# Reshaping a nanobody against a bacterial lipocalin-like protein

The starting design was a nanobody modelled with its CDR3 loop lying along a strand of its target, a bacterial lipocalin-like domain-containing protein.

Target: MTNPLDGKYRITSTTSYQGPIEKRSDGETEIRDGKTSRIDDAKCKWTSTFEILNDNEVKMTSVADPTNSAIDFLLTAPDGTPTREVTTYVANLKLSRKGDDKIQMSGQIHYGSDVVFLTMRKIGP

Starting nanobody: QVQLVESGGGLVQAGGSLRLSCAASGADLSDILVTWFRQAPGKEREFVAAVTRDDDRTTYLPSVKGRFTISRDNAKNTVYLQMSSLKPEDTAVYYCGGVEYVYRPIGFRPDYWGQGTQVTVSS

Predicted structure:
């Protein structure tokens, strides 16, 4: 299955300000067949799917599976509860697209009282 | 620097009760998430309970739900674990672990650990 969003992306994320320090991070990922998959440093498996809703919106559904993660690894669920269970996060991302090469998606992931601001910018096929 | 100190462990007969305390210093409980873990000899450490700072939401290991209660007292800078209906399989060293809220990512591991307190449940 081929998805118009497929490609290599730079991800920039910033947590919401909750104190005197603001944190920003950068990374790279690939969307293939409308999906990303990665295993983080704690061995939690993250899979995301991307569905174009219209010219300006993409629904991102991210599933975190901590089954094989470090035994002291916890997720913050969308309602703010710490958990060891498989957890799903849904975000509607603003889509800015000009052809196949100029694609940017941005939005927010909420978890409890915290927010991650996310931007994904396509950097290659 | 944040310090966590557990206390209240001991020897108790099956069906008995104990209250564990996790006293924090170097940070206010309003700034950290405190969790309880336990480790039985020869086994890996396992999550037991957590309480949020904001709205007192709690989470429990399924095998202790209904028997254990986690709570916090911000004035005393202490988190408690009330253990009731104790079973021999609850025998373990109990640790409290802490995470600062200022940088909490969606997925996290405790940044700080106490030295632990022994709970022994005899049959």
């Amino acid at each position: 299955m081929t998805n118009p969003l497929d490609g290599k992306y730079r991800i920039t994320s910033t947590t919401s300000y909750q104190g005197p320090i603001e944190k920003r991070s950068d990374g790279e990922t690939e969307i293939r067949d409308g999906k990303t998959s990665r295993i983080d440093d704690a061995k939690c498996k993250w899979t995301s799917t991307f569905e174009i809703l219209n010219d300006n919106e993409v629904k991102m559904t991210s599933v975190a599976d901590p089954t094989n993660s470090a035994i002291d690894f916890l997720l913050t669920a969308p309602d703010g509860t710490p958990t060891r269970e498989v957890t799903t996060y849904v975000a509607n991302l603003k889509l800015s697209r000009k052809g196949d090469d100029k694609i940017q998606m941005s939005g927010q992931i909420h978890y409890g009282s915290d927010v991650v601001f996310l931007t994904m910018r396509k950097i290659g096929p | 620097q944040v310090q966590l100190v557990e206390s209240g462990g001991g020897l108790v007969q099956a069906g008995g009760s104990l209250r564990l305390s996790c006293a924090a210093s170097g940070a206010d409980l309003s700034d950290i998430l405190v969790t309880w873990f336990r480790q039985a000899p020869g086994k890996e450490r396992e999550f037991v309970a957590a309480v949020t700072r904001d709205d007192d939401r709690t989470t429990y290991l399924p095998s202790v739900k209904g028997r254990f209660t986690i709570s916090r007292d911000n004035a005393k800078n202490t988190v408690y674990l009330q253990m009731s209906s104790l079973k021999p399989e609850d025998t373990a060293v109990y640790y409290c672990g802490g995470v600062e809220y200022v940088y909490r990512p969606i997925g996290f591991r405790p940044d700080y650990w106490g030295q632990g307190t022994q709970v022994t449940v005899s049959s």

In CDR3 (numbered sequentially along the chain), Ile106 and Phe108 paired backbones with the target's Thr76 and Leu74, while Arg109 formed a salt bridge with its Asp72. CDR1 and CDR2 rested on target Pro82.

All structures and binding outcomes here were computed, not measured. Each mutant was built from and compared with the best design so far, called the template.

## Histidine in place of Tyr101

The nanobody's Tyr101 only grazed target Gln18. With histidine there, predicted binding stayed about where it was, and the template was kept. His101 met target Pro20, but the nanobody's Arg104 lost a hydrogen bond and a salt bridge, perhaps cancelling any gain.

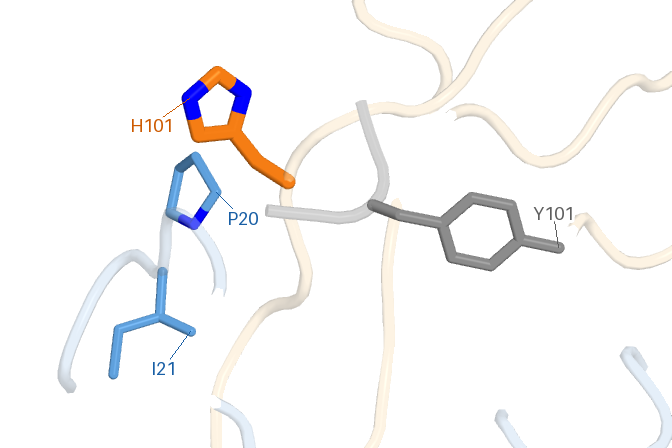
Histidine (orange) in place of Tyr101 (gray, overlaid on the new pose), with target Pro20 and Ile21 in blue. In every panel, a dashed line is a polar contact in that particular model; a bond that most other predictions lack is treated as absent in the text.

## Leucine in place of Gly107

Gly107, in CDR3, made only faint contact with target Phe73, Leu74 and Leu75. Relative to the template, the leucine mutant was predicted to bind better, and it became the new template. Leu107 packed against target Ala42, Phe73 and Leu75, probably covering a hydrophobic patch that glycine had left open.

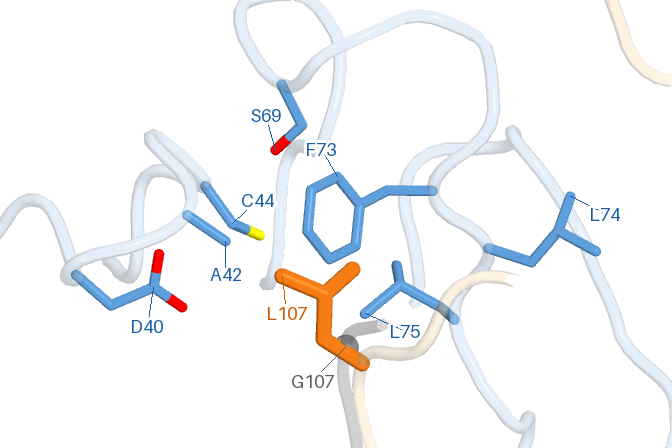
Leucine in place of Gly107, near target Ala42, Phe73 and Leu75.

## Phenylalanine in place of Leu33, threonine in place of Ile106

Leu33 in CDR1 rested on target Pro82, while Ile106 nestled among target Trp46, Tyr89 and Tyr111. The modelled interaction suffered badly, and both changes were dropped. No reliable pose emerged. Crowding at 33 or added polarity at 106 could have been responsible.

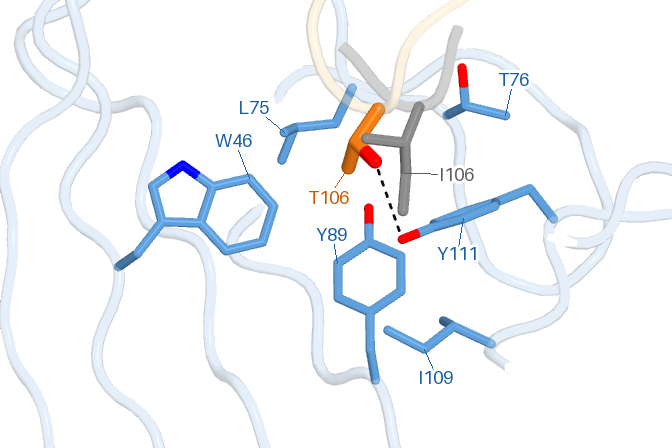
Threonine in place of Ile106, with target Trp46, Tyr89 and Tyr111.

## Arginine in place of Ile106

Besides touching those aromatic rings, Ile106 hydrogen-bonded through its backbone to target Thr76. With arginine, predicted binding got far worse, so isoleucine stayed. Arg106 still reached Trp46 and Tyr111, but the pose shifted and the links to Tyr89 and Thr76 disappeared. This version of the loop apparently could not accommodate arginine while keeping its backbone pairing.

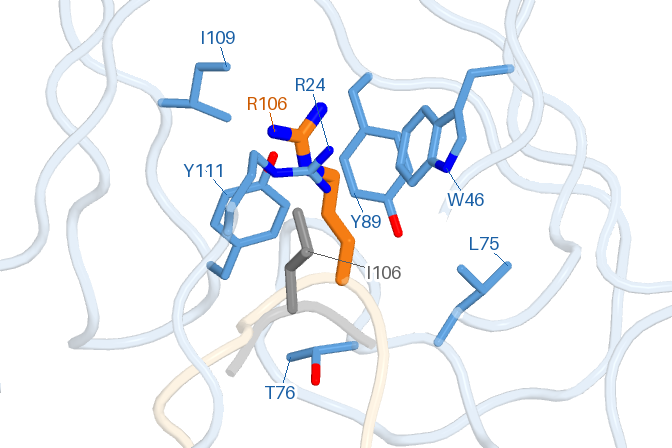
Arginine in place of Ile106, with target Trp46, Thr76, Tyr89 and Tyr111.

## Valine in place of Phe108

The nanobody's Phe108 lay against target Leu74 and Pro82. Compared with the template, the valine mutant was expected to bind far worse and was discarded. Its pose was too uncertain to interpret, though a short, branched side chain plausibly could not cover the same surface.

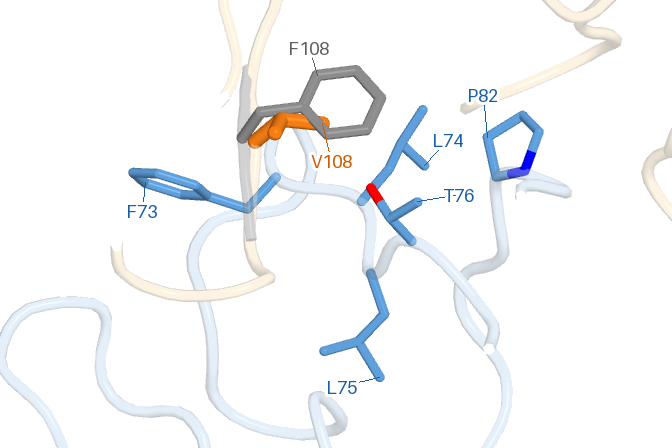
Valine in place of Phe108, with target Leu74 and Pro82.

## Leucine in place of Tyr101

In this template, Tyr101 just brushed target Asp114. The computed interaction suffered with leucine, and tyrosine was retained. Leu101 found no lasting contact, and the nanobody's Tyr103 traded target Gly19 and Pro20 for Ser16. Since histidine was tolerated, a flat ring here may have helped position the loop.

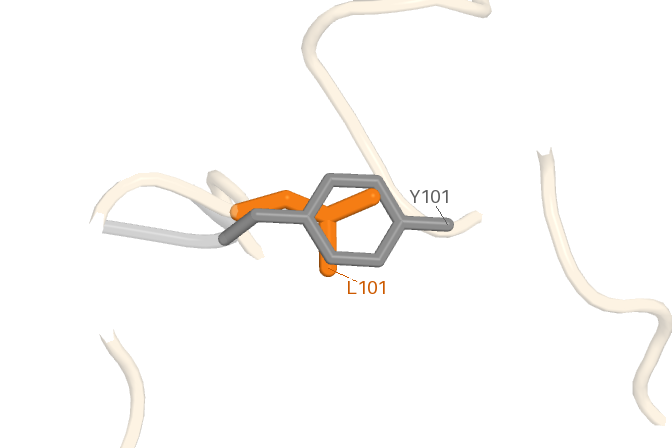
Leucine in place of Tyr101, with no target residue close enough to show.

## Methionine in place of Arg109

Arg109 in CDR3 leaned on target Phe73 and paired its charge with Asp72. When it came to methionine, predicted binding got far worse, and the change was dropped. There was no dependable pose to explain the size of the loss, although neutral methionine could not have kept the salt bridge.

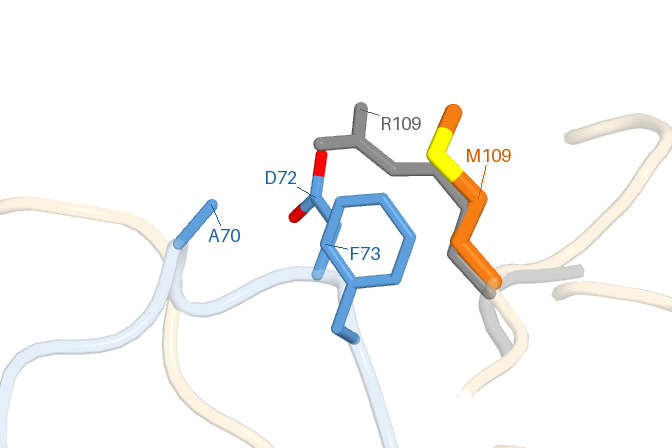
Methionine in place of Arg109, with target Ala70, Asp72 and Phe73.

## Histidine in place of Arg104

The nanobody's Arg104 donated a hydrogen bond to the backbone of target Gly80. Relative to the template, the histidine mutant was predicted to bind worse and was set aside. His104 only skimmed target Thr76 and Tyr111, probably being too short to reach Gly80. Arg57 in CDR2 also lost its salt bridge to target Asp79.

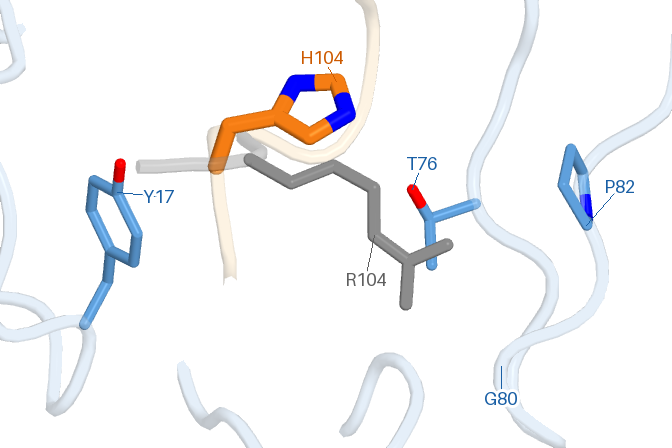
Histidine in place of Arg104, with target Thr76 and Gly80.

## Glycine in place of Pro105

Pro105 in CDR3 made a backbone hydrogen bond to target Thr76. The modelled interaction benefited from glycine, and this mutant became the template. Gly105 kept the same bond, so its contacts did not explain the gain. Removing proline's ring may have let the loop settle with less strain.

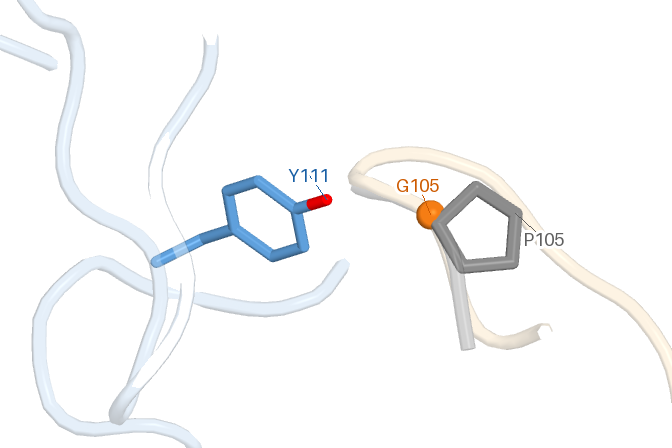
Glycine in place of Pro105, near target Tyr111.

## Arginine in place of both Tyr103 and Ile106

Tyr103 touched target Tyr17, while Ile106 sat against target Trp46, Tyr89, Tyr111 and Val116. With both arginines, predicted binding stayed about level, and the template stood.

Arg103 had no stable partner. Arg106 kept the aromatic contacts and the Thr76 backbone pairing, despite lying near the target's positive Arg38. Glycine at 105 may have helped the loop accept arginine this time, but the accompanying change at 103 left that uncertain.

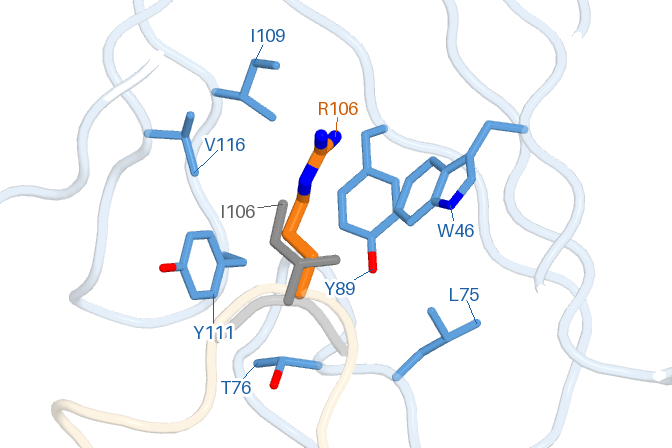
Arginine in place of Ile106, with target Trp46, Tyr89, Tyr111 and Val116.

## Serine in place of Val102, isoleucine in place of Pro110

Val102 rested on target Tyr17, and Pro110 scarcely reached target Asp72. Against the template, this double mutant was expected to bind better, and both changes were carried forward.

Ser102 made only glancing contacts, while Ile110 packed against target Leu74 and formed a backbone hydrogen bond with Asp72. Proline lacks a backbone NH, so replacing it plausibly extended the strand pairing, though neither change was tested alone.

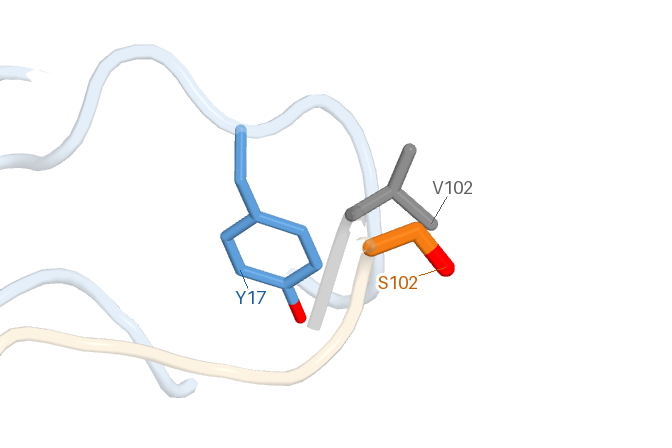
Serine in place of Val102, beside target Tyr17.

## Leucine in place of Phe108

The ring of Phe108 now spanned target Leu74, Leu75 and Thr76. The computed interaction suffered with leucine, so phenylalanine stayed. Leu108 held the backbone bond but packed only against Leu74, suggesting that the ring's breadth mattered.

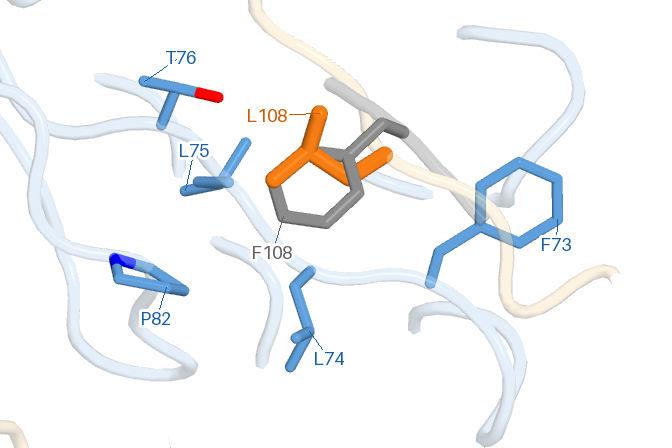
Leucine in place of Phe108, with target Leu74, Leu75 and Thr76.

## Alanine in place of Phe108

Alanine trimmed the same side chain, lying across target Leu74 to Thr76, to a methyl group. Predicted binding got far worse, and the template was kept. Ala108 retained the backbone bond to Leu74 but none of the packing, so that bond alone appeared insufficient.

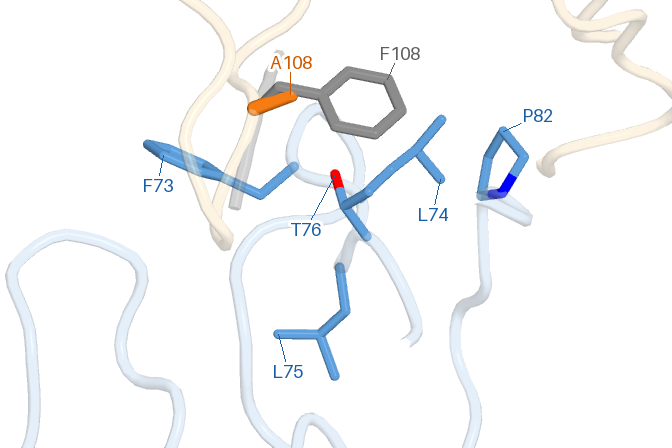
Alanine in place of Phe108, with target Leu74, Leu75 and Thr76.

## Glutamate in place of Arg109

Arg109 still touched target Phe73 and formed its salt bridge with Asp72. Relative to the template, the glutamate mutant was predicted to bind worse and was not kept. Glu109 touched both residues but put a negative charge beside Asp72, probably turning attraction into repulsion. Charge alone did not explain why methionine had cost more in an earlier template.

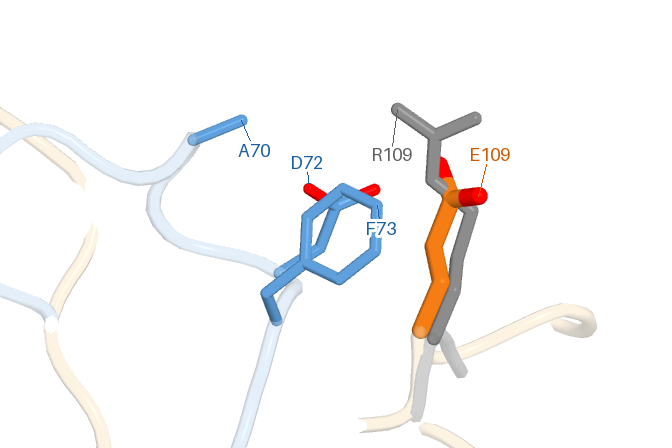
Glutamate in place of Arg109, with target Asp72 and Phe73.

## Proline in place of Ser102

The nanobody's Ser102 lightly brushed target Tyr17 and Gly19. The modelled interaction suffered with proline, and serine remained. Pro102 settled against Tyr17, but Tyr103 left target Pro20 and Arg104 lost its bond to target Gly80. A stiffer backbone may have displaced these neighbours.

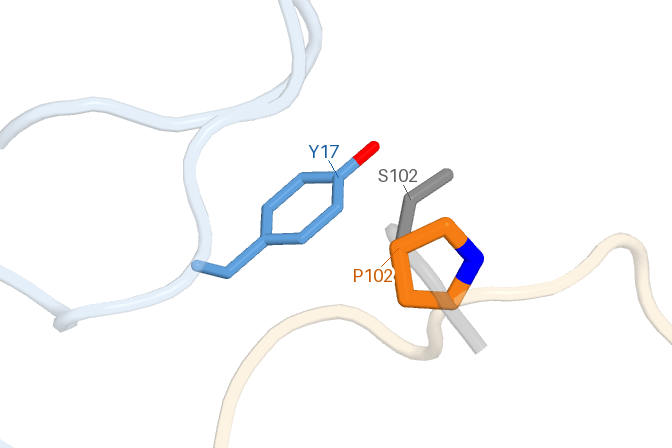
Proline in place of Ser102, beside target Tyr17.

## The design with Ser102, Gly105, Leu107 and Ile110

The best design carried serine in place of Val102, glycine in place of Pro105, leucine in place of Gly107 and isoleucine in place of Pro110. It was predicted to bind far better than the starting nanobody, with a confidently modelled interface.

Final nanobody: QVQLVESGGGLVQAGGSLRLSCAASGADLSDILVTWFRQAPGKEREFVAAVTRDDDRTTYLPSVKGRFTISRDNAKNTVYLQMSSLKPEDTAVYYCGGVEYSYRGILFRIDYWGQGTQVTVSS

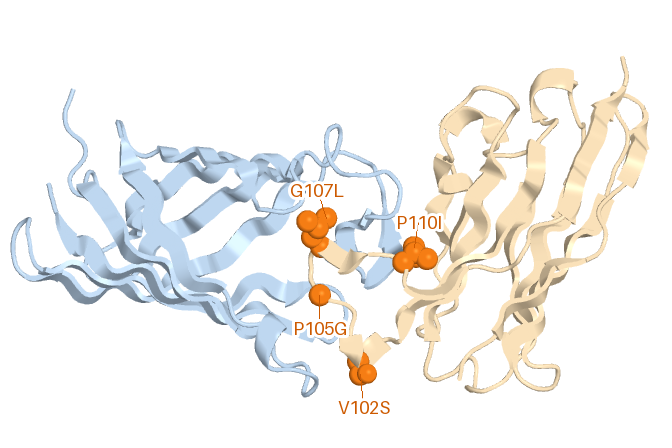
The final complex, with the target pale blue, the nanobody pale orange and the changed side chains as orange spheres.

## What this target wanted

The predictions favored a CDR3 whose residues 106 to 110 ran along the target from Thr76 to Asp72, combining backbone hydrogen bonds with hydrophobic packing. That meant isoleucine at 106 against the aromatic cluster, leucine at 107, a broad ring at 108 and positively charged arginine at 109. Around this core, they favored arginine's reach at 104, flexible glycine at 105, a ring at 101, and serine at 102 together with isoleucine at 110.

They disfavored smaller side chains at 108, methionine or glutamate at 109, and proline at 102 or 105. Arginine at 106 was risky, tolerated only in a loop that kept its backbone paired with target Thr76.